# Mutating a nanobody against serine acetyltransferase

The target is serine acetyltransferase from Gammaproteobacteria: MSKFNFVSDYNAYVTFYKYKSPLPIFQVFMTPGFLLLILYRFYSSIYCLGGIFRFLGRLLWLLTYFLFGCDINPRCKIYGTLIMPHPVGIVLGEGVVLDGCNVIYQNVTLGVNRGHYPHLKNVTVYTSAVVCGDVKLEDEIIPALSKILKNK

The starting binder is a nanobody: QVQLQESGGGLVQAGGSLRLSCAVSGSTFSIARVGWYRQAPGKQREFVASINEYGFINYRDSVKGRFTISRDNAKNTVYLQMNSLKPEDTAVYYCNAKAIESRTYTVLYDYWGQGTQVTVSS

Co-folded model of the target and the binder:
């Protein structure tokens, strides 16, 4: 289960958007990417409890999909924080691991290939890039429209 | 075309401090990330610290708490403040910049400086 760290998520969004007010809490809570991240952490936690909570988690996942047009699998593991400047059309598959602070733009897909999943640490992924399979990246920038496909 | 000029290297006694500078010129691109790397004789080049355009910072574990990376956007310069220097920090320090084409974000350019020597005597 991903660790829920509200302060780290909050501070990352303040840093990314360079909010300049003395107390930017209102600005962060009006930031769609932050709202999606917090909702993911909530429904992922519920889903991973199992039993009847899996059903509740799945309903919240469905609601989140309708609200944002993003599919972040409850079994995606976001250990650090995730900045989504335009939380639209993002697909993060089951088993994907995000560590450190990652930035993921609109229409990005991080997908599975034959049971293998991407692991990204401190990576920025620009618009419509596709990363599938056993791809391990650290401290990298993935240009828009890139296709990184690994069979194994 | 982007050019990187490192400065601030030199000889210092253990426990001392140095501040490296990486001045970035040739201003036609958005600089997405500036990183410091180092290479000691007989060893592979290793990551030290980075700062991206959004202000997110990463450090190599062995320098956390001793080194601080920062950026002055007005001067297009990235600094690496190195405190509590140890003899194992002795290396040539390289500045690396990754620039992304800012209209489409589809092309990534990679630039390296020539390096600056840091020597820490015991």
């Amino acid at each position: 289960m991903s660790k829920f760290n509200f302060v780290s998520d909050y501070n990352a969004y303040v840093t990314f958007y360079k909010y300049k007010s003395p107390l930017p809490i209102f600005q962060v809570f009006m930031t769609p990417g932050f709202l999606l991240l917090i909702l993911y952490r909530f429904y992922s936690s519920i889903y991973c409890l199992g039993g009847i909570f899996r059903f509740l988690g799945r309903l919240l996942w469905l609601l989140t999909y309708f609200l944002f047009g993003c599919d972040i699998n409850p079994r995606c593991k976001i250990y650090g924080t995730l900045i989504m400047p335009h939380p639209v059309g993002i697909v993060l598959g089951e088993g994907v691991v995000l560590d450190g602070c990652n930035v993921i733009y609109q229409n990005v897909t991080l997908g599975v290939n034959r049971g293998h999943y991407p692991h990204l640490k401190n990576v920025t992924v620009y618009t419509s890039a596709v990363v599938c399979g056993d791809v391990k990246l650290e401290d990298e920038i993935i240009p828009a429209l890139s296709k990184i496909l690994k069979n194994k | 075309q982007v050019q990187l000029q490192e400065s601030g290297g030199g000889l210092v006694q253990a426990g001392g401090s140095l501040r490296l500078s990486c001045a970035v010129s040739g201003s036609t691109f958005s600089i997405a990330r500036v990183g410091w790397y180092r290479q000691a004789p007989g060893k592979q080049r290793e990551f030290v610290a980075s700062i991206n355009e959004y202000g997110f910072i990463n450090y190599r574990d062995s320098v956390k708490g001793r080194f601080t990376i920062s950026r002055d956007n007005a001067k297009n310069t990235v600094y690496l403040q190195m405190n509590s220097l140890k003899p194992e920090d002795t290396a040539v320090y390289y500045c690396n910049a990754k620039a992304i084409e800012s209209r489409t974000y589809t092309v990534l350019y990679d630039y390296w400086g020539q390096g600056t020597q840091v020597t820490v005597s015991s």

The target site spans helix residues Ala12, Thr15 and Phe16; strand residues Ile83, Cys101, Val103, Thr124, Glu140 and Ile141; and loop residues Tyr105, Asn122, Tyr126, Asp139, Pro143, Ala144 and Leu145. Numbering is sequential along each chain, without an antibody scheme.

All structures and binding changes here are computed, not measured. Each candidate carries binder mutations and is compared with its parent, the best design so far.

## A32L/R33G

Problem: What is the likely effect of A32L/R33G in CDR1?

Solution: A large predicted loss in binding. In the parent, Ala32 grazes target Ile141, while Arg33 packs against Ile141 and forms a salt bridge with Asp139. The candidate has no reliable pose, so the added bulk at 32 and the lost side chain at 33 both remain suspects.

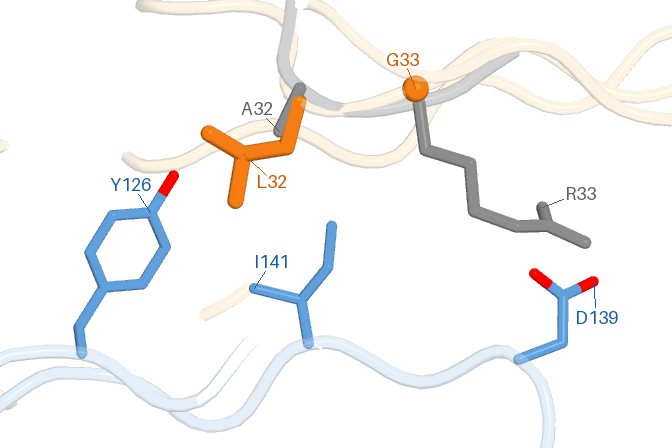
A32L/R33G overlaid on the parent's pose near Tyr126, Asp139 and Ile141, with old side chains gray, new ones orange and target residues blue. Only one of the repeated predictions is pictured each time, with dashes for its possible hydrogen bonds; the text follows the consensus of the predictions, so the two can differ.

## L108K

Problem: Is binding predicted to be better with L108K in CDR3?

Solution: Yes, better. Leu108 packs against target Ile141. Lysine keeps that contact, reaches Pro143 and forms a salt bridge with Glu140. Its hydrocarbon stem and charged tip plausibly suit a greasy patch beside an acid. Binder Ala32 and Arg33 also gain contacts. This candidate becomes the parent.

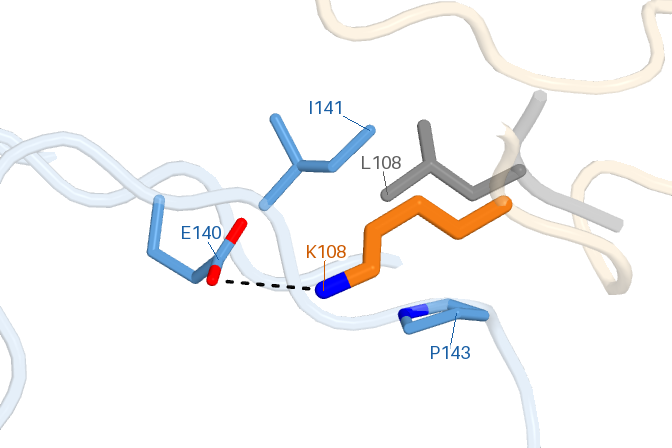
L108K beside target Glu140, Ile141 and Pro143.

## Y54M/K108R

Problem: After Y54M/K108R, does predicted binding go down?

Solution: Yes, sharply. In CDR2, Met54 still touches target Phe16 but lacks the tyrosine's hydrogen bond to target Tyr105. Arg108 keeps the Glu140 salt bridge and bonds to Ile141's backbone, but leaves Pro143. Binder Arg33 and Asn58 lose contacts too. Either mutation could be responsible.

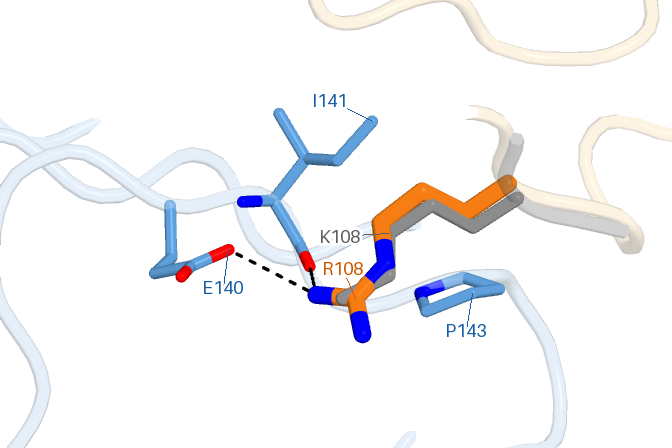
K108R beside target Glu140, Ile141 and Pro143.

## N58S/I100L

Problem: Does N58S/I100L improve or worsen predicted binding?

Solution: Neither; it looks neutral, and the parent stays. In CDR2, Ser58 keeps asparagine's hydrogen bond to target Asn122 but not its packing. In CDR3, leucine covers Tyr126, Ile141 and Pro143 as isoleucine does. Small gains at binder Glu53 and Tyr54 may offset lost packing at Arg33.

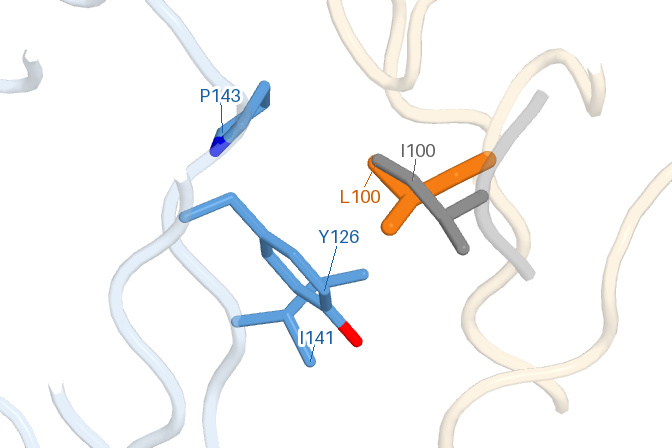
I100L beside target Tyr126, Ile141 and Pro143.

## Y105F

Problem: Would Y105F in CDR3 be preferred over the parent?

Solution: No; predicted binding is about the same. Both rings pack against target Tyr126, and the hydrogen bond to Ala144 runs between backbones, so the hydroxyl appears dispensable. The parent keeps its tyrosine.

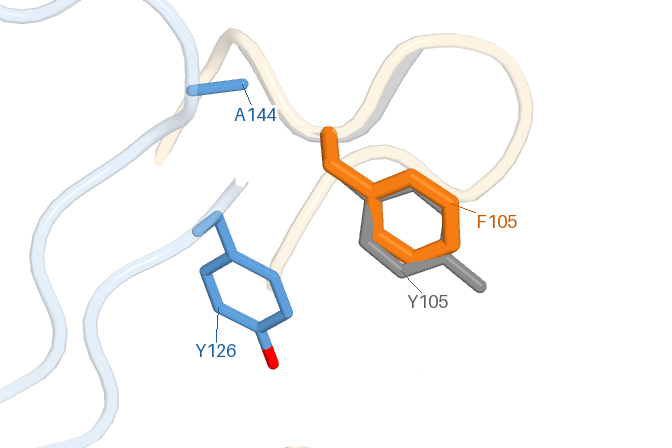
Binder Y105F beside target Tyr126 and Ala144.

## F56I

Problem: Does F56I in CDR2 make the modelled association less stable?

Solution: Yes, far less stable. Phe56 nestles among target Ala12, Thr15, Phe16, Ile83 and Cys101, whereas isoleucine reaches only Cys101. Binder Arg33 and Ile100 also lose packing. This largely nonpolar pocket seems to need a ring's breadth as well as hydrophobicity.

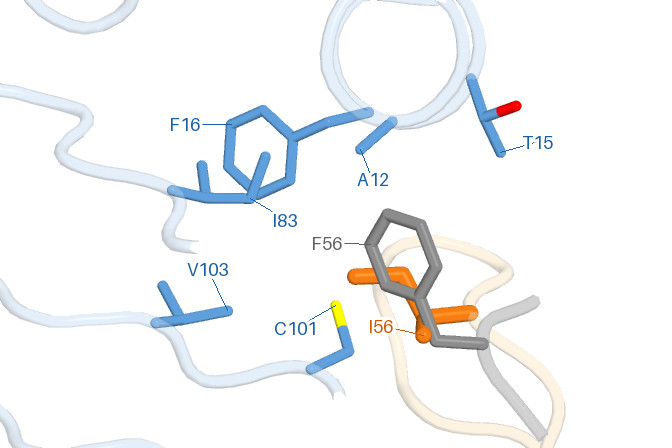
F56I among target Ala12, Thr15, Phe16, Ile83, Cys101 and Val103.

## T104S

Problem: What is the likely effect of T104S in CDR3?

Solution: Likely no real change in binding, so the parent stays. Threonine and serine both merely brush target Ala144, which suggests the methyl group contributes little. Binder Arg33 loses packing on Glu140 and Ile141 at no evident cost.

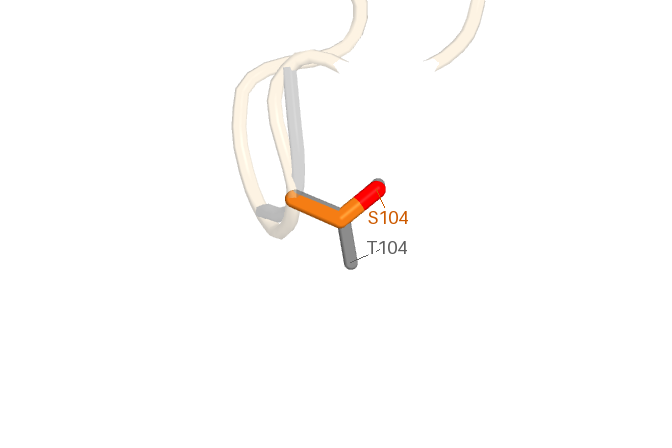
T104S, with no target residue close enough to draw.

## R33S/S50I

Problem: Is binding predicted to be better with R33S/S50I?

Solution: No, much worse. In the parent, Arg33 pairs with target Asp139 and bonds to the backbones of Asn122 and Glu140, while Ser50 in CDR2 hydrogen-bonds to Asp139. The candidate yields no dependable pose. Removing both polar partners may leave Asp139 unsatisfied, but neither mutation is isolated.

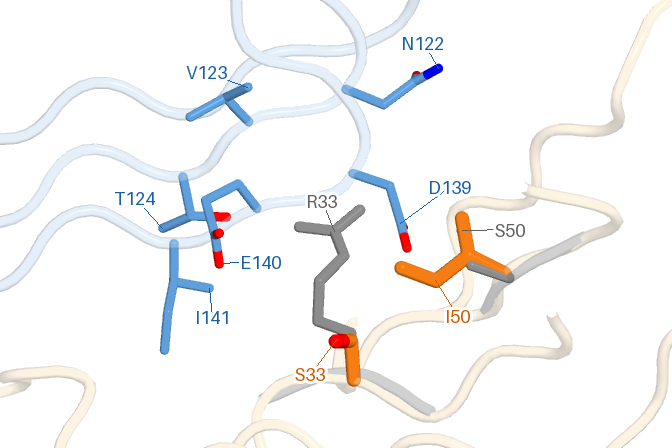
R33S/S50I overlaid on the parent's pose near target Asn122, Val123, Thr124, Asp139, Glu140 and Ile141.

## Y54F/I100L

Problem: After Y54F/I100L, does predicted binding go down?

Solution: No, it goes up. Phe54 gives up the hydrogen bond to target Tyr105, keeps Phe16 and adds Val103, nonpolar neighbors that may suit a plain ring. Leu100 retains isoleucine's contacts. Binder Glu53 gains a hydrogen bond to Tyr126, while Arg33 loses contacts. The earlier neutral result with I100L hints at Y54F, but neither is tested alone. Both enter the new parent.

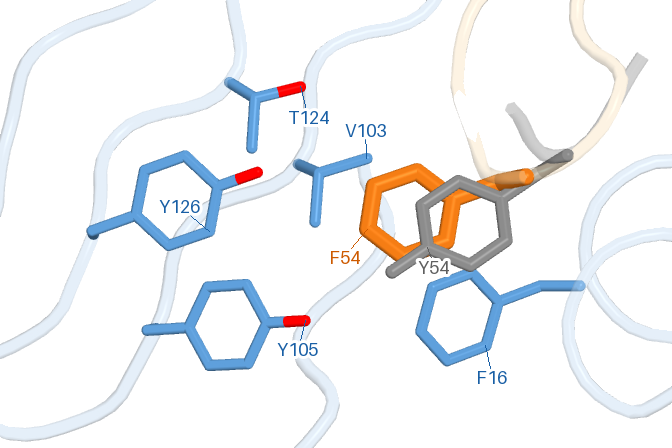
Y54F among target Phe16, Val103, Tyr105, Thr124 and Tyr126.

## L100R

Problem: Does L100R improve or worsen predicted binding?

Solution: It worsens it greatly. Arginine packs on and hydrogen-bonds to target Tyr126 but abandons leucine's contacts with Ile141 and Pro143. Binder Tyr105 and Thr106 lose their hold on Ala144, and Lys98 leaves Ile141. A long, charged side chain probably fits this hydrophobic patch poorly.

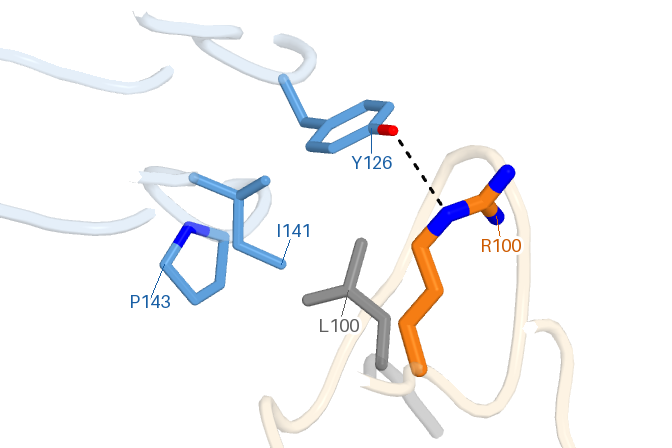
L100R beside target Tyr126, Ile141 and Pro143.

## N58D/K98P

Problem: Would N58D/K98P be preferred over the parent?

Solution: No, the parent is predicted to bind far better. Its Asn58 hydrogen-bonds to target Asn122, and its Lys98 in CDR3 packs on Ile141 and forms a salt bridge with Glu140. No credible pose emerges for the candidate. Aspartate may be repelled by the acidic site, and proline removes a positive charge and may distort the loop.

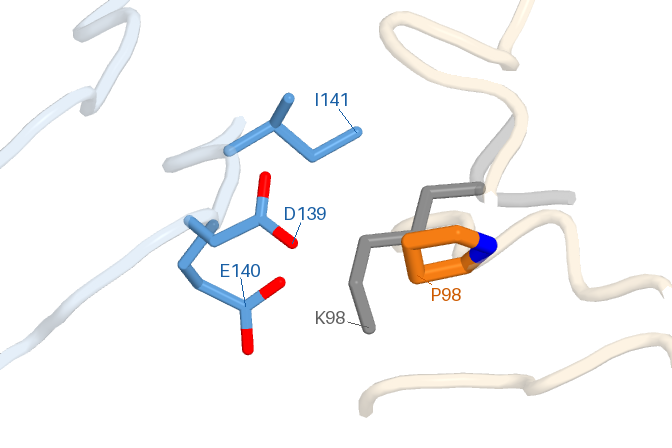
K98P overlaid on the parent's pose near target Asp139, Glu140 and Ile141.

## R33Y/K98W

Problem: Does R33Y/K98W make the modelled association less stable?

Solution: Yes, much less stable. Bulky aromatics replace the residues that form salt bridges with target Asp139 and Glu140, and no trustworthy pose remains. Crowding or lost charge pairing could explain this, and the mutations cannot be judged separately.

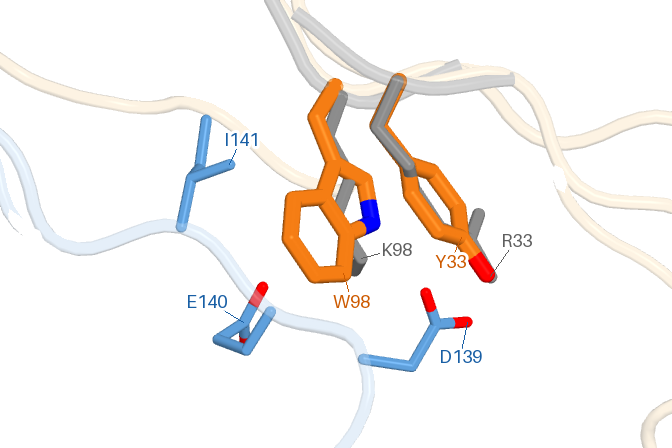
R33Y/K98W overlaid on the parent's pose near target Asp139, Glu140 and Ile141.

## S30H/R33L

Problem: What is the likely effect of S30H/R33L in CDR1?

Solution: Likely a gain in binding. Ser30 has no lasting target contact, and histidine only skims Tyr126. Leu33 trades the Asp139 salt bridge for packing against Asp139 and Glu140, while binder Asn58 gains a hydrogen bond to Asp139, perhaps compensating. The salt bridge thus appears dispensable, though the credit belongs to the pair. This candidate becomes the parent.

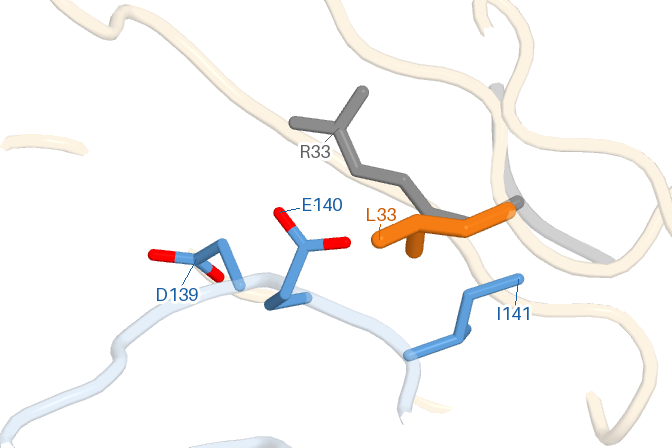
R33L beside target Asp139, Glu140 and Ile141.

## L33H/F56T

Problem: Is binding predicted to be better with L33H/F56T?

Solution: No, far worse. His33 leaves target Asp139 and Glu140 and only grazes Ile141, and Thr56 keeps none of the ring's pocket contacts. The pose shifts, breaking binder Ser50's hydrogen bond and Lys98's salt bridge. The F56I result makes the missing ring a likely cause, though histidine may contribute.

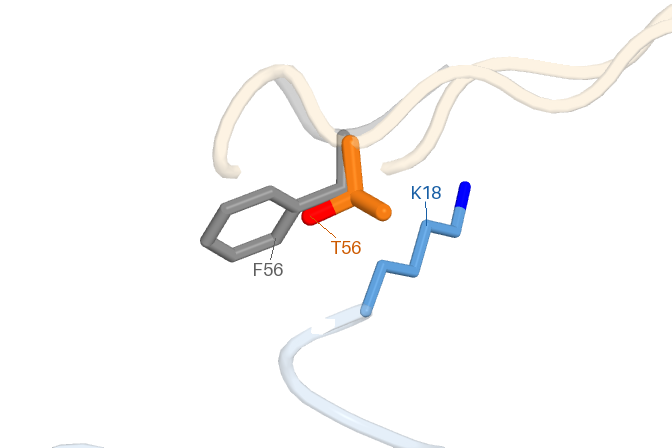
F56T near target Lys18, with the parent overlaid on the new pose.

## L33R/L100Y

Problem: After L33R/L100Y, does predicted binding go down?

Solution: Yes, steeply. Arg33 restores the salt bridge with target Asp139 but leaves Glu140, and Asn58's bond to Asp139 disappears. Tyr100 touches only Tyr126, giving up Ile141 and Pro143, and binder Lys108 also loses Pro143. The resemblance to L100R suggests an oversized side chain at 100, but the reversal at 33 may matter too.

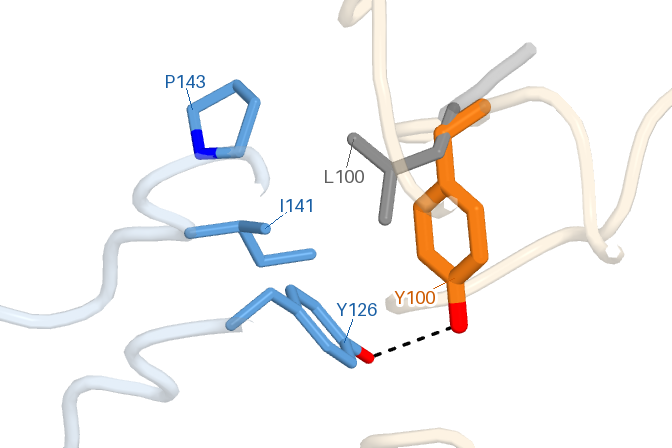
L100Y beside target Tyr126, Ile141 and Pro143.

## What this target wants from a binder

The best design carries S30H/R33L/Y54F/I100L/L108K. It has a confidently modelled interface and is predicted to bind far better than the start.

Its sequence is: QVQLQESGGGLVQAGGSLRLSCAVSGSTFHIALVGWYRQAPGKQREFVASINEFGFINYRDSVKGRFTISRDNAKNTVYLQMNSLKPEDTAVYYCNAKALESRTYTVKYDYWGQGTQVTVSS

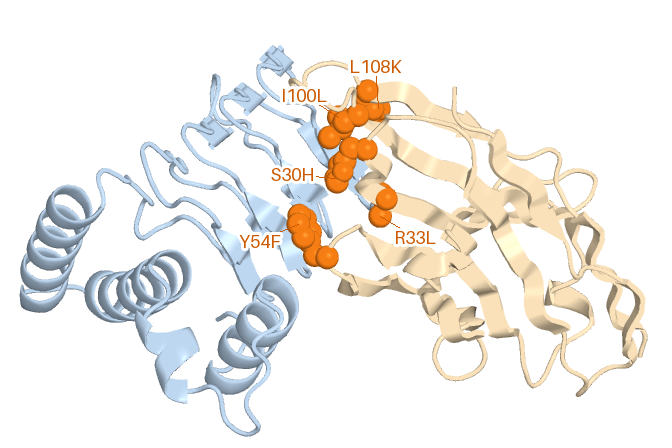
The final complex, with the target pale blue, the binder pale orange and side chains that differ from the start as orange spheres.

The predictions favor aromatic rings in CDR2: Phe56 in the pocket formed by target Ala12, Thr15, Phe16, Ile83 and Cys101, and Phe54 against target Phe16, Val103 and Tyr105. Position 100 suits leucine or isoleucine, spanning Tyr126, Ile141 and Pro143.

At the target's acidic stretch, they favor Lys98 and Lys108, which pair with Glu140 while packing on Ile141. Binder Ser50 and Asn58 supply hydrogen bonds to Asp139, with Leu33 packing alongside. Binder Asp110 sits near Glu140, a possible repulsion left untested.

Binder Tyr105 and Thr106 hold the target's Ala144–Leu145 loop. Phenylalanine serves about as well at 105, as does serine at 104.

The clearest things to avoid are a smaller, nonaromatic side chain at 56 and arginine at 100. The predictions also disfavor tyrosine at 100, replacing Lys98 and stripping Asp139 of its polar partners, though that evidence comes only from paired mutations.